Student: Which surface of the target, a cupin domain-containing protein from Betaproteobacteria, does this nanobody cover?

Tutor: A patch of strands and adjoining loops that mixes aromatic and acidic side chains. The structures and binding outcomes are all computed rather than measured, so they may be mistaken.

Student: The target sequence is: MSKIVVVKNPSQEKLNELGVSKWAIWEKEVSKFPIDFGSTECAYVLDGEILVTPKGGEPVRIVAGDLVAFHAGLDSQWEVIKPLRKHYSYDFPNGF

The starting nanobody is: EVQLVESGGGLVQAGGSLRLSCVASGIVSSLNHAAWYRQPPGNERDWVATIDELTIVYADSVKGRFTVSRDNAKNTLYLQMNSLEPEDTATYYCWDYDRIIWGQGTLVTVSS

A model of the two together, with the target as the first chain:
Amino acid sequence: MSKIVVVKNPSQEKLNELGVSKWAIWEKEVSKFPIDFGSTECAYVLDGEILVTPKGGEPVRIVAGDLVAFHAGLDSQWEVIKPLRKHYSYDFPNGF
Amino acid sequence: EVQLVESGGGLVQAGGSLRLSCVASGIVSSLNHAAWYRQPPGNERDWVATIDELTIVYADSVKGRFTVSRDNAKNTLYLQMNSLEPEDTATYYCWDYDRIIWGQGTLVTVSS
Repeated sequence: MSKIVVVKNPSQEKLNELGVSKWAIWEKEVSKFPIDFGSTECAYVLDGEILVTPKGGEPVRIVAGDLVAFHAGLDSQWEVIKPLRKHYSYDFPNGF
Repeated sequence: EVQLVESGGGLVQAGGSLRLSCVASGIVSSLNHAAWYRQPPGNERDWVATIDELTIVYADSVKGRFTVSRDNAKNTLYLQMNSLEPEDTATYYCWDYDRIIWGQGTLVTVSS
């Protein structure tokens, strides 16, 4: 099972259901760095482009308009290709 | 330049308590999105807890025993560890998700 799940261009209804507008904001400039996830993070990308590579896996490209789950246990290498702005939360409704 | 400095580690008896601090130095914003990790001797680094502005989440192995708190005025993250067990023996690290830096670590040894 993939530890990164991407939903492209989810409906506004889906975003409202998740409560995305209330989630915190994270920004990152063009860079490369590792990130590990102890708990599942759901994120909605407002702007930018990243490539996220799971340890031992294939890179996943994520862009503005994508809703993403980074599942617990994911160890990953990030490359921020265009400056990133995203909502994120560790506390969101089940079903993602 | 930003650095994270953990402190408060030491030797403690099983069942005891210890509070760790992680201080962010330099001219920085608060530790808004940060985590505690630990590395037991001879083992891989394990996740302990993550905190952001809205949420704190814990690894199952520490729930109910460990509490994360934050003092934004001091740029300090705390880990209160209660009911310590020998299996909690590790070097404890803090991690800053915004600046992508680790601290140097503080050793906690829990004796039986």

Numbering runs sequentially along each chain, without an antibody scheme. Each step makes swaps in the incumbent, the best nanobody so far. Do Glu53 to Gln, Tyr97 to Arg and Ile100 to Leu enhance binding?

Tutor: No, they greatly reduce predicted binding. In the incumbent's CDR3, Ile100 rests against target Lys28 and Phe33 while Tyr97 only grazes the surface. Glu53 in CDR2 has no steady contact. The variant cannot be placed reliably, so contacts do not explain the loss.

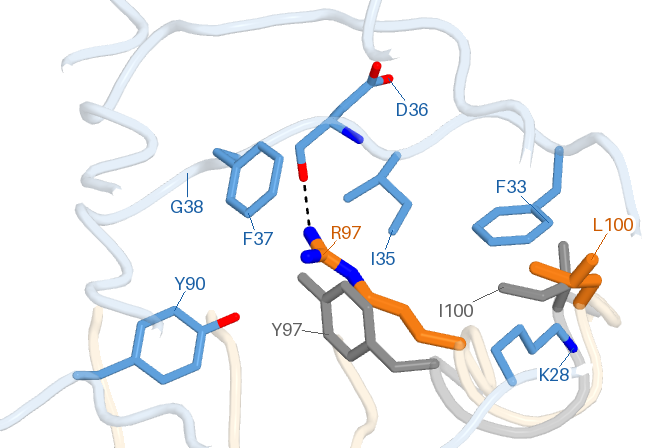
Tyr97 to Arg and Ile100 to Leu near target Lys28, Phe33 and Ile35, with old side chains gray, new ones orange and target residues blue. Here and below, any dashes link polar atoms that lie close in one sampled model; only those that persist from model to model count as bonds in the text.

Student: Has binding improved over the incumbent with Tyr97 to Thr, Asp98 to Tyr and Ile100 to Val?

Tutor: No, predicted binding has declined sharply, leaving no dependable pose. Asp98's hydrogen bond to target Trp26 may be missed, but three CDR3 positions change together.

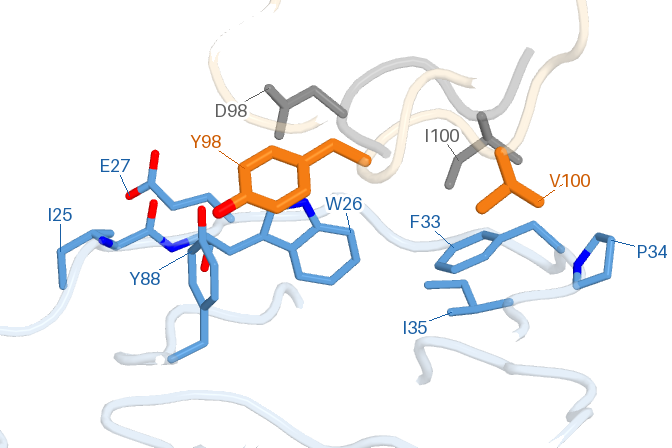
Ile100 to Val and Asp98 to Tyr, laid onto the earlier pose near target Trp26 and Phe33.

Student: Following Thr50 to Asn, Asp52 to Ser and Leu54 to Tyr, how does the binder compare?

Tutor: It is predicted to bind far worse. In CDR2, Asn50 keeps the contact with target Tyr90, but Ser52 reaches only target Tyr88, where aspartate meets both rings. Position 54 trades target Trp23 for Ala24. Thinner coverage of the tyrosines may contribute.

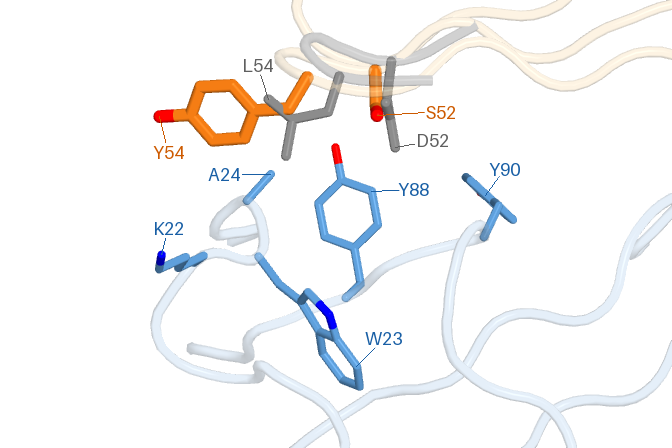
Leu54 to Tyr and Asp52 to Ser near target Trp23, Ala24, Tyr88 and Tyr90.

Student: Do Thr55 to Ser, Tyr97 to Arg and Ile100 to Val enhance binding?

Tutor: No, modelled binding drops steeply. Thr55 in CDR2 lies against target Asp91, and both it and Ile100 lose a carbon. That could loosen the fit, though the new arrangement is too uncertain to tell.

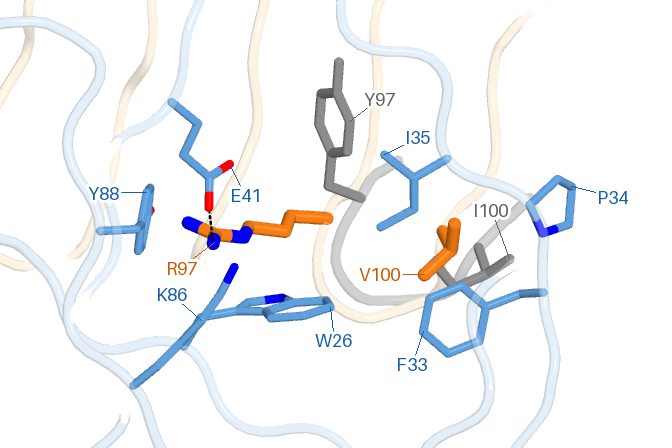
Tyr97 to Arg and Ile100 to Val near target Trp26, Phe33 and Glu41.

Student: Has binding improved with Asp52 to Pro, Leu54 to Pro and Thr55 to Ser?

Tutor: No, it is predicted to be far weaker. The original residues touch target Tyr88, Tyr90, Trp23 and Asp91, whereas the variant finds no convincing position. Proline restricts the backbone, so two may distort CDR2.

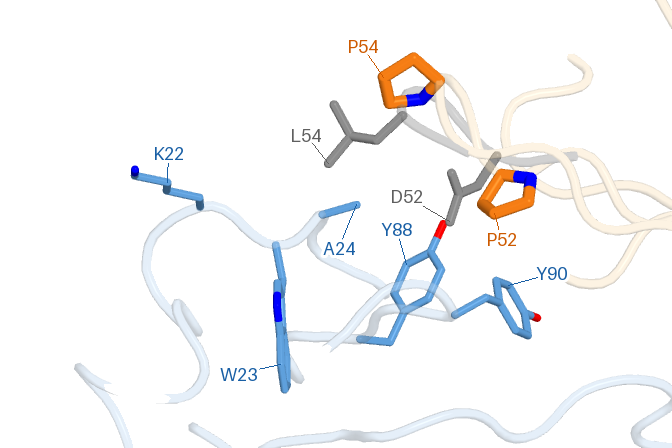
Leu54 to Pro and Asp52 to Pro, laid onto the earlier pose near target Trp23 and Tyr88.

Student: After Asp52 to Leu, Tyr97 to Leu and Asp98 to Asn, how does it compare?

Tutor: It is expected to bind much worse. Two acidic groups disappear, one beside target Tyr88 and Tyr90, the other at target Trp26. Without a trustworthy pose, the cause stays open.

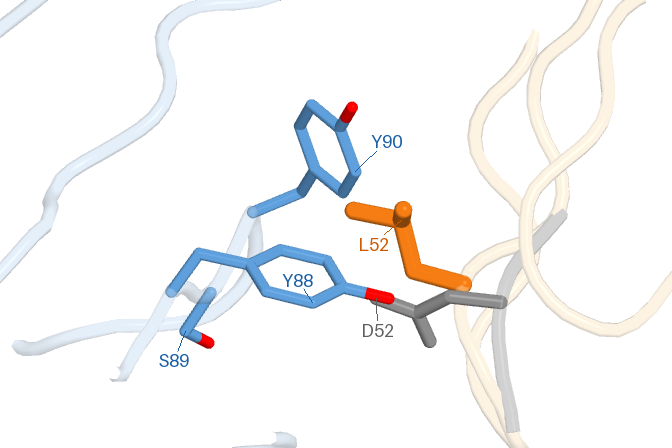
Asp52 to Leu, laid onto the earlier pose near target Tyr88 and Tyr90.

Student: Do Leu54 to Arg, Val57 to Ile and Ile100 to Leu strengthen binding?

Tutor: No, they greatly weaken predicted binding. A charge replaces the leucine against target Trp23, and position 57 in CDR2 grows beside target Ser39 and Tyr90. Either might disturb the fit, but the new contacts are unresolved.

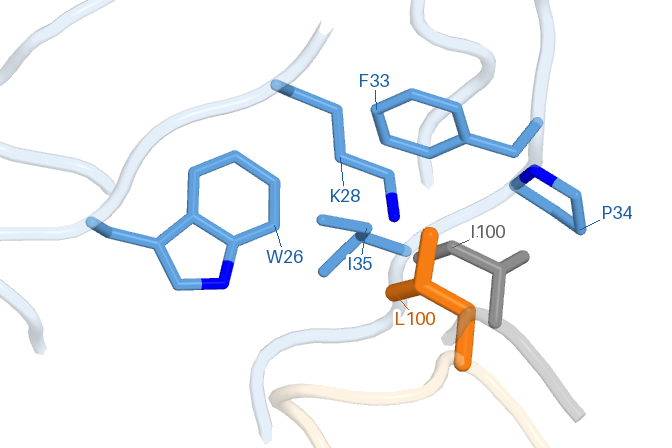
Ile100 to Leu near target Trp26, Lys28 and Phe33.

Student: Has binding improved with Glu53 to Gln, Leu54 to Thr and Ile56 to Thr?

Tutor: Yes, predicted binding has improved, and all three swaps carry forward. Leu54's contact with target Trp23 goes, and none of the new CDR2 residues touches the target steadily, so contacts do not explain the gain. Removing a negative charge might help against an acidic target.

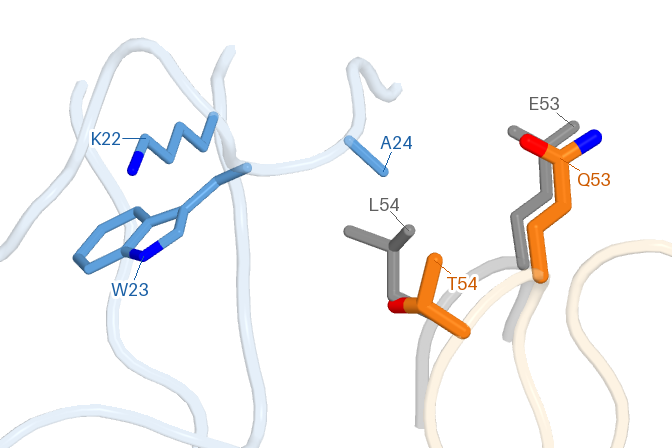
Leu54 to Thr and Glu53 to Gln near target Lys22, Trp23 and Ala24.

Student: Following Thr55 to Val, Tyr97 to Arg and Ile100 to Leu, how does it compare with that incumbent?

Tutor: It is predicted to bind better and becomes the incumbent. Val55 settles against target Asp91, which threonine by now only brushes. Tyr97's backbone hydrogen bond to target Trp26 gives way to Arg97 lying along target Ile35 and forming a salt bridge with target Glu41. Arginine suits that pairing, with its long hydrocarbon stem and positive tip. Leu100 keeps target Phe33 and Ile35 and exchanges Lys28 for Trp26, to which binder Asp98 now bonds through its backbone.

This design differs from the first step's variant only at positions 54 to 56, which suggests that the same CDR3 swaps fare differently depending on CDR2.

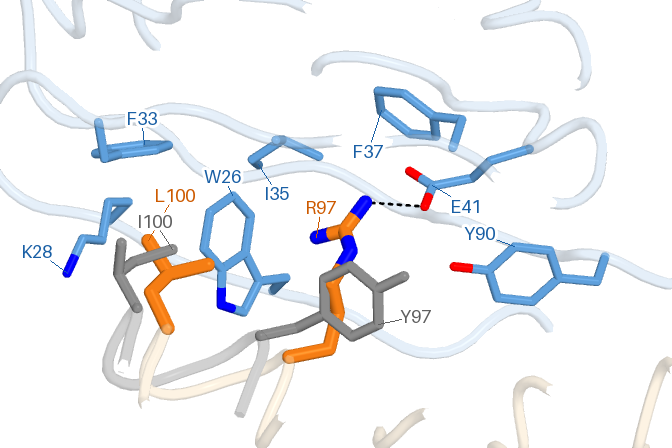
Ile100 to Leu and Tyr97 to Arg near target Trp26, Phe33, Ile35 and Glu41.

Student: Do Asp52 to Glu and Val55 to Thr enhance binding?

Tutor: No, computed binding falls heavily, with no reliable placement. Asp52 now only skims target Tyr88 and Tyr90, while Val55 touches target Asp91. The longer acid or the added hydroxyl may unsettle CDR2, conservative as both swaps look.

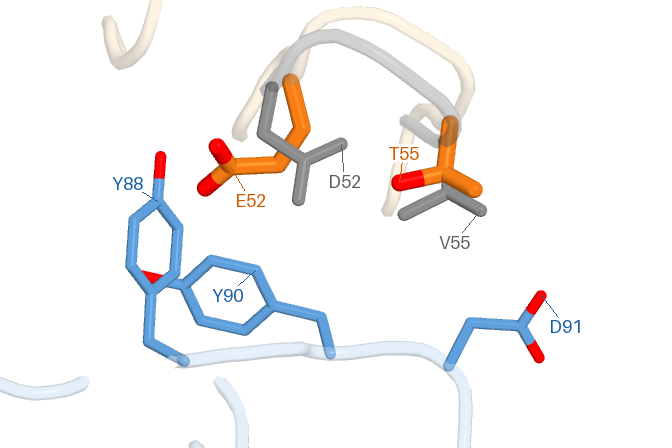
Asp52 to Glu and Val55 to Thr, laid onto the earlier pose near target Tyr88, Tyr90 and Asp91.

Student: Has binding improved with Asp52 to Trp, Val57 to Tyr and Asp98 to Arg?

Tutor: No, predicted binding has declined greatly. Large rings replace small residues near target Tyr88, Tyr90 and Ser39, and the charge beside target Trp26 reverses. Crowding is plausible, though no clear pose supports it.

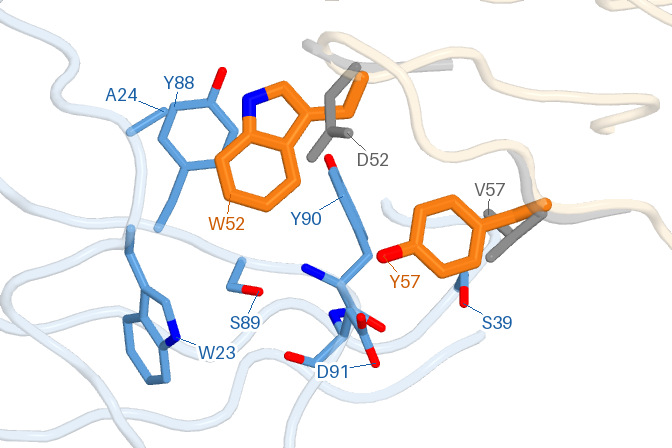
Asp52 to Trp and Val57 to Tyr, laid onto the earlier pose near target Ser39, Tyr88 and Tyr90.

Student: After Thr50 to Leu, Arg97 to Ala and Leu100 to Val, how does it fare?

Tutor: Far worse in predicted binding, and its position is uncertain. Alanine cannot reproduce the salt bridge to target Glu41, valine has less reach toward target Trp26 and Phe33, and leucine adds bulk at target Tyr90. Any of these could matter.

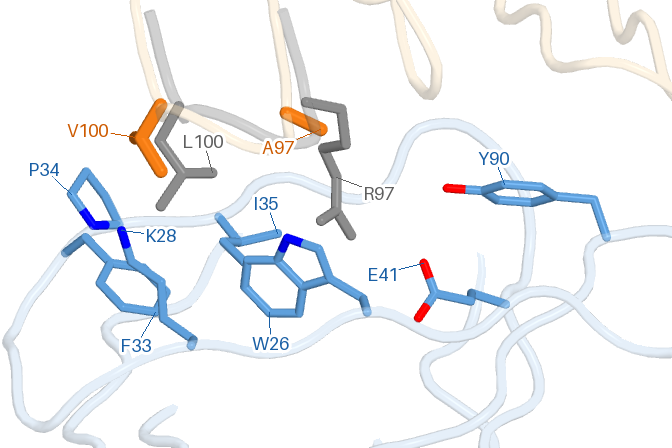
Arg97 to Ala and Leu100 to Val, laid onto the earlier pose near target Trp26, Phe33 and Glu41.

Student: Do Thr50 to Leu and Asp52 to Tyr enhance binding?

Tutor: No, they sharply reduce modelled binding. The nanobody shifts, moving position 50 from target Tyr90 to Asp36. Tyr52 hydrogen-bonds to the backbone of target Asp36 and Gly38, but His33 in CDR1 loses its hydrogen bond and packing with target Tyr90. The new contacts apparently do not compensate.

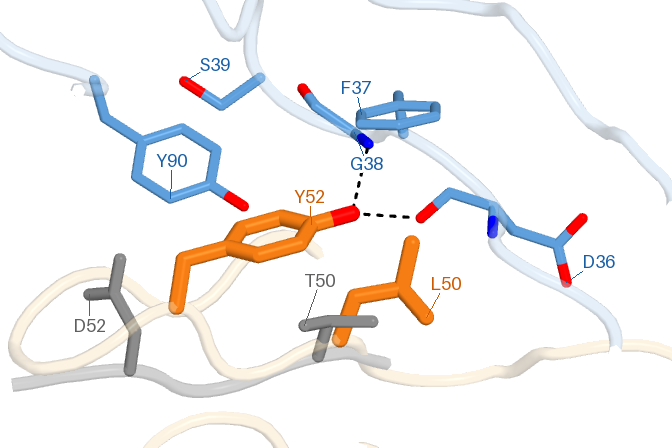
Asp52 to Tyr and Thr50 to Leu near target Asp36, Gly38 and Tyr90, with the old binder laid onto the new pose.

Student: Has binding improved with Asp52 to Ser and Arg97 to Ile?

Tutor: No, it is predicted to be much weaker, with no settled pose. Isoleucine could suit target Ile35, but it lacks arginine's charge for target Glu41. The swap at the lightly touching position 52 may also cost something.

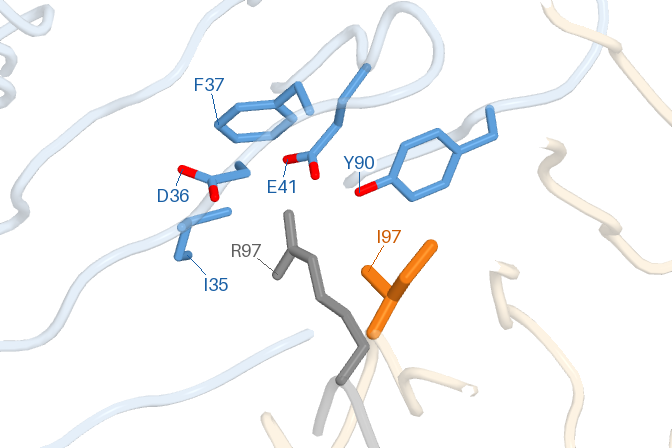
Arg97 to Ile near target Ile35, Asp36 and Glu41.

Student: Following His33 to Tyr and Leu100 to Ile, how does it compare?

Tutor: It is expected to bind far worse. His33 nestles against target Tyr88 and Tyr90, hydrogen-bonding to the latter, and a larger ring may not fit. Isoleucine also changes the shape facing target Trp26 and Phe33. The variant's own contacts cannot be assigned.

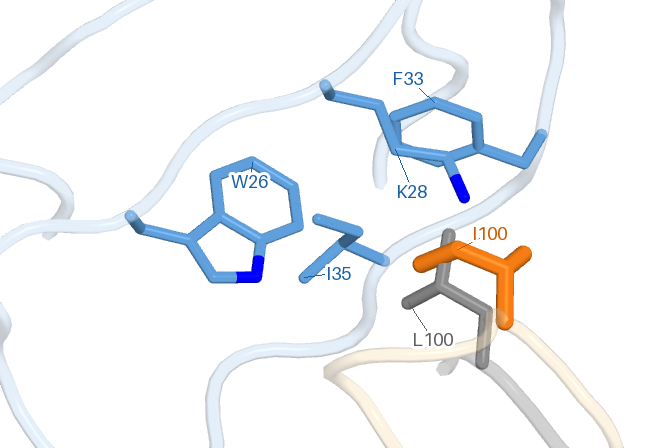
Leu100 to Ile near target Trp26, Phe33 and Ile35.

Student: Do Ser30 to Gly and Trp95 to Tyr enhance binding?

Tutor: Yes, they enhance predicted binding, and both are kept. Position 30 in CDR1 has no steady contact either way. In CDR3, Trp95 leans on target Ile35, whereas Tyr95 just grazes target Pro34. Leu100 also loses target Ile35, but framework Tyr37 gains a hydrogen bond to target Asp36, and Arg97 gains one to that residue's backbone. The smaller ring may let these bonds form, though glycine's flexibility could contribute too.

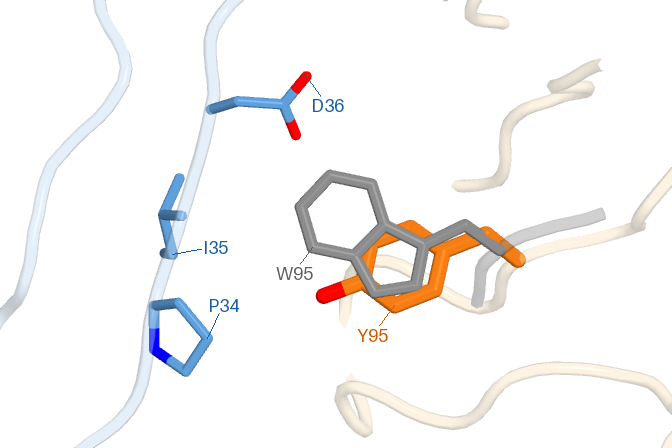
Trp95 to Tyr near target Pro34, Ile35 and Asp36.

Student: Against that incumbent, has binding improved with Val55 to Thr and Arg97 to Lys?

Tutor: No, predicted binding has dropped steeply. Thr55 still touches target Asp91. Lys97, however, loses arginine's contacts with target Ile35, Asp36 and Glu41, and bonds through its backbone to target Trp26 instead. Positive charge alone seems insufficient, perhaps because arginine's broad tip can serve several partners, although the threonine may share the blame.

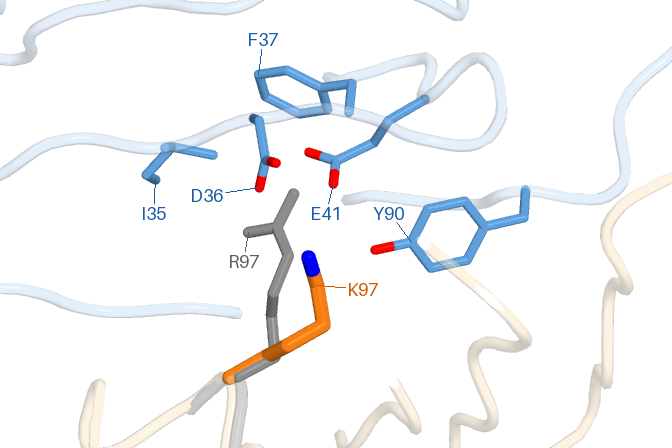
Arg97 to Lys near target Ile35, Asp36 and Glu41.

Student: After Val57 to Ser and Asp98 to Gln, how does it compare?

Tutor: Its computed binding is far worse. The pose shifts, and position 57 moves from target Ser39 to Gly38. Gln98 stays on target Trp26 and adds hydrogen bonds with target Glu27 and Lys28, but binder His33 loses its bonds to both target tyrosines. That looks like a poor trade.

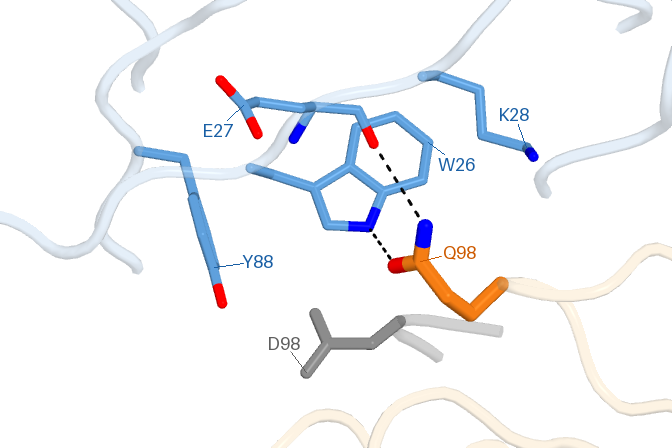
Asp98 to Gln near target Trp26, Glu27 and Lys28.

Student: Do Val55 to Ala, Arg97 to Leu and Leu100 to Pro enhance binding?

Tutor: No, they greatly reduce predicted binding. Ala55 lets go of target Asp91, Leu97 keeps target Ile35 without the salt bridge, and Pro100 retains target Phe33 but not Trp26. The nanobody shifts, taking its His33 from the target tyrosines to target Trp26. These losses probably add up.

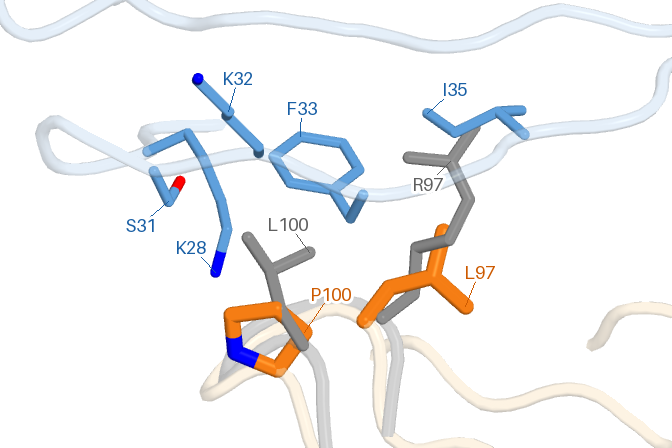
Arg97 to Leu and Leu100 to Pro near target Lys28, Phe33 and Ile35, with the old binder laid onto the new pose.

Student: Which design is best overall?

Tutor: The one carrying Ser30 to Gly, Glu53 to Gln, Leu54 to Thr, Thr55 to Val, Ile56 to Thr, Trp95 to Tyr, Tyr97 to Arg and Ile100 to Leu. It is predicted to bind far better than the start, with a confidently modelled interface.

Its sequence is: EVQLVESGGGLVQAGGSLRLSCVASGIVSGLNHAAWYRQPPGNERDWVATIDQTVTVYADSVKGRFTVSRDNAKNTLYLQMNSLEPEDTATYYCYDRDRLIWGQGTLVTVSS

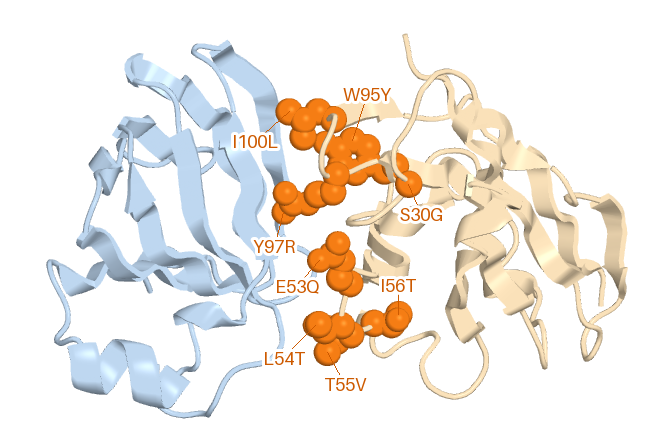
The whole final complex, with the target pale blue, the binder pale orange and side chains that differ from the start as orange spheres.

Student: So what does this target want from a binder?

Tutor: In CDR3, the predictions favor Arg97 spanning target Ile35, the Asp36 backbone and Glu41, with Asp98 against target Trp26 and a hydrophobic Leu100 against target Trp26 and Phe33. They favor a compact hydrogen-bonding ring, His33, at target Tyr88 and Tyr90. Framework aromatics take part too, Tyr37 at target Asp36 and Trp47 over target Gly38 and Ser39. In CDR2, small branched residues suit the surface: Thr50, Val55 and Val57 meet target Tyr90, Asp91 and Ser39 respectively, while neutral polar residues at 53, 54 and 56 make no steady contact.

The predictions argue against replacing binder Asp52, Asp98 or an established Arg97, putting prolines or large rings in CDR2, and gaining contacts at the price of pulling His33 off the target tyrosines. Every step combines swaps, so these preferences apply to the residues as a set.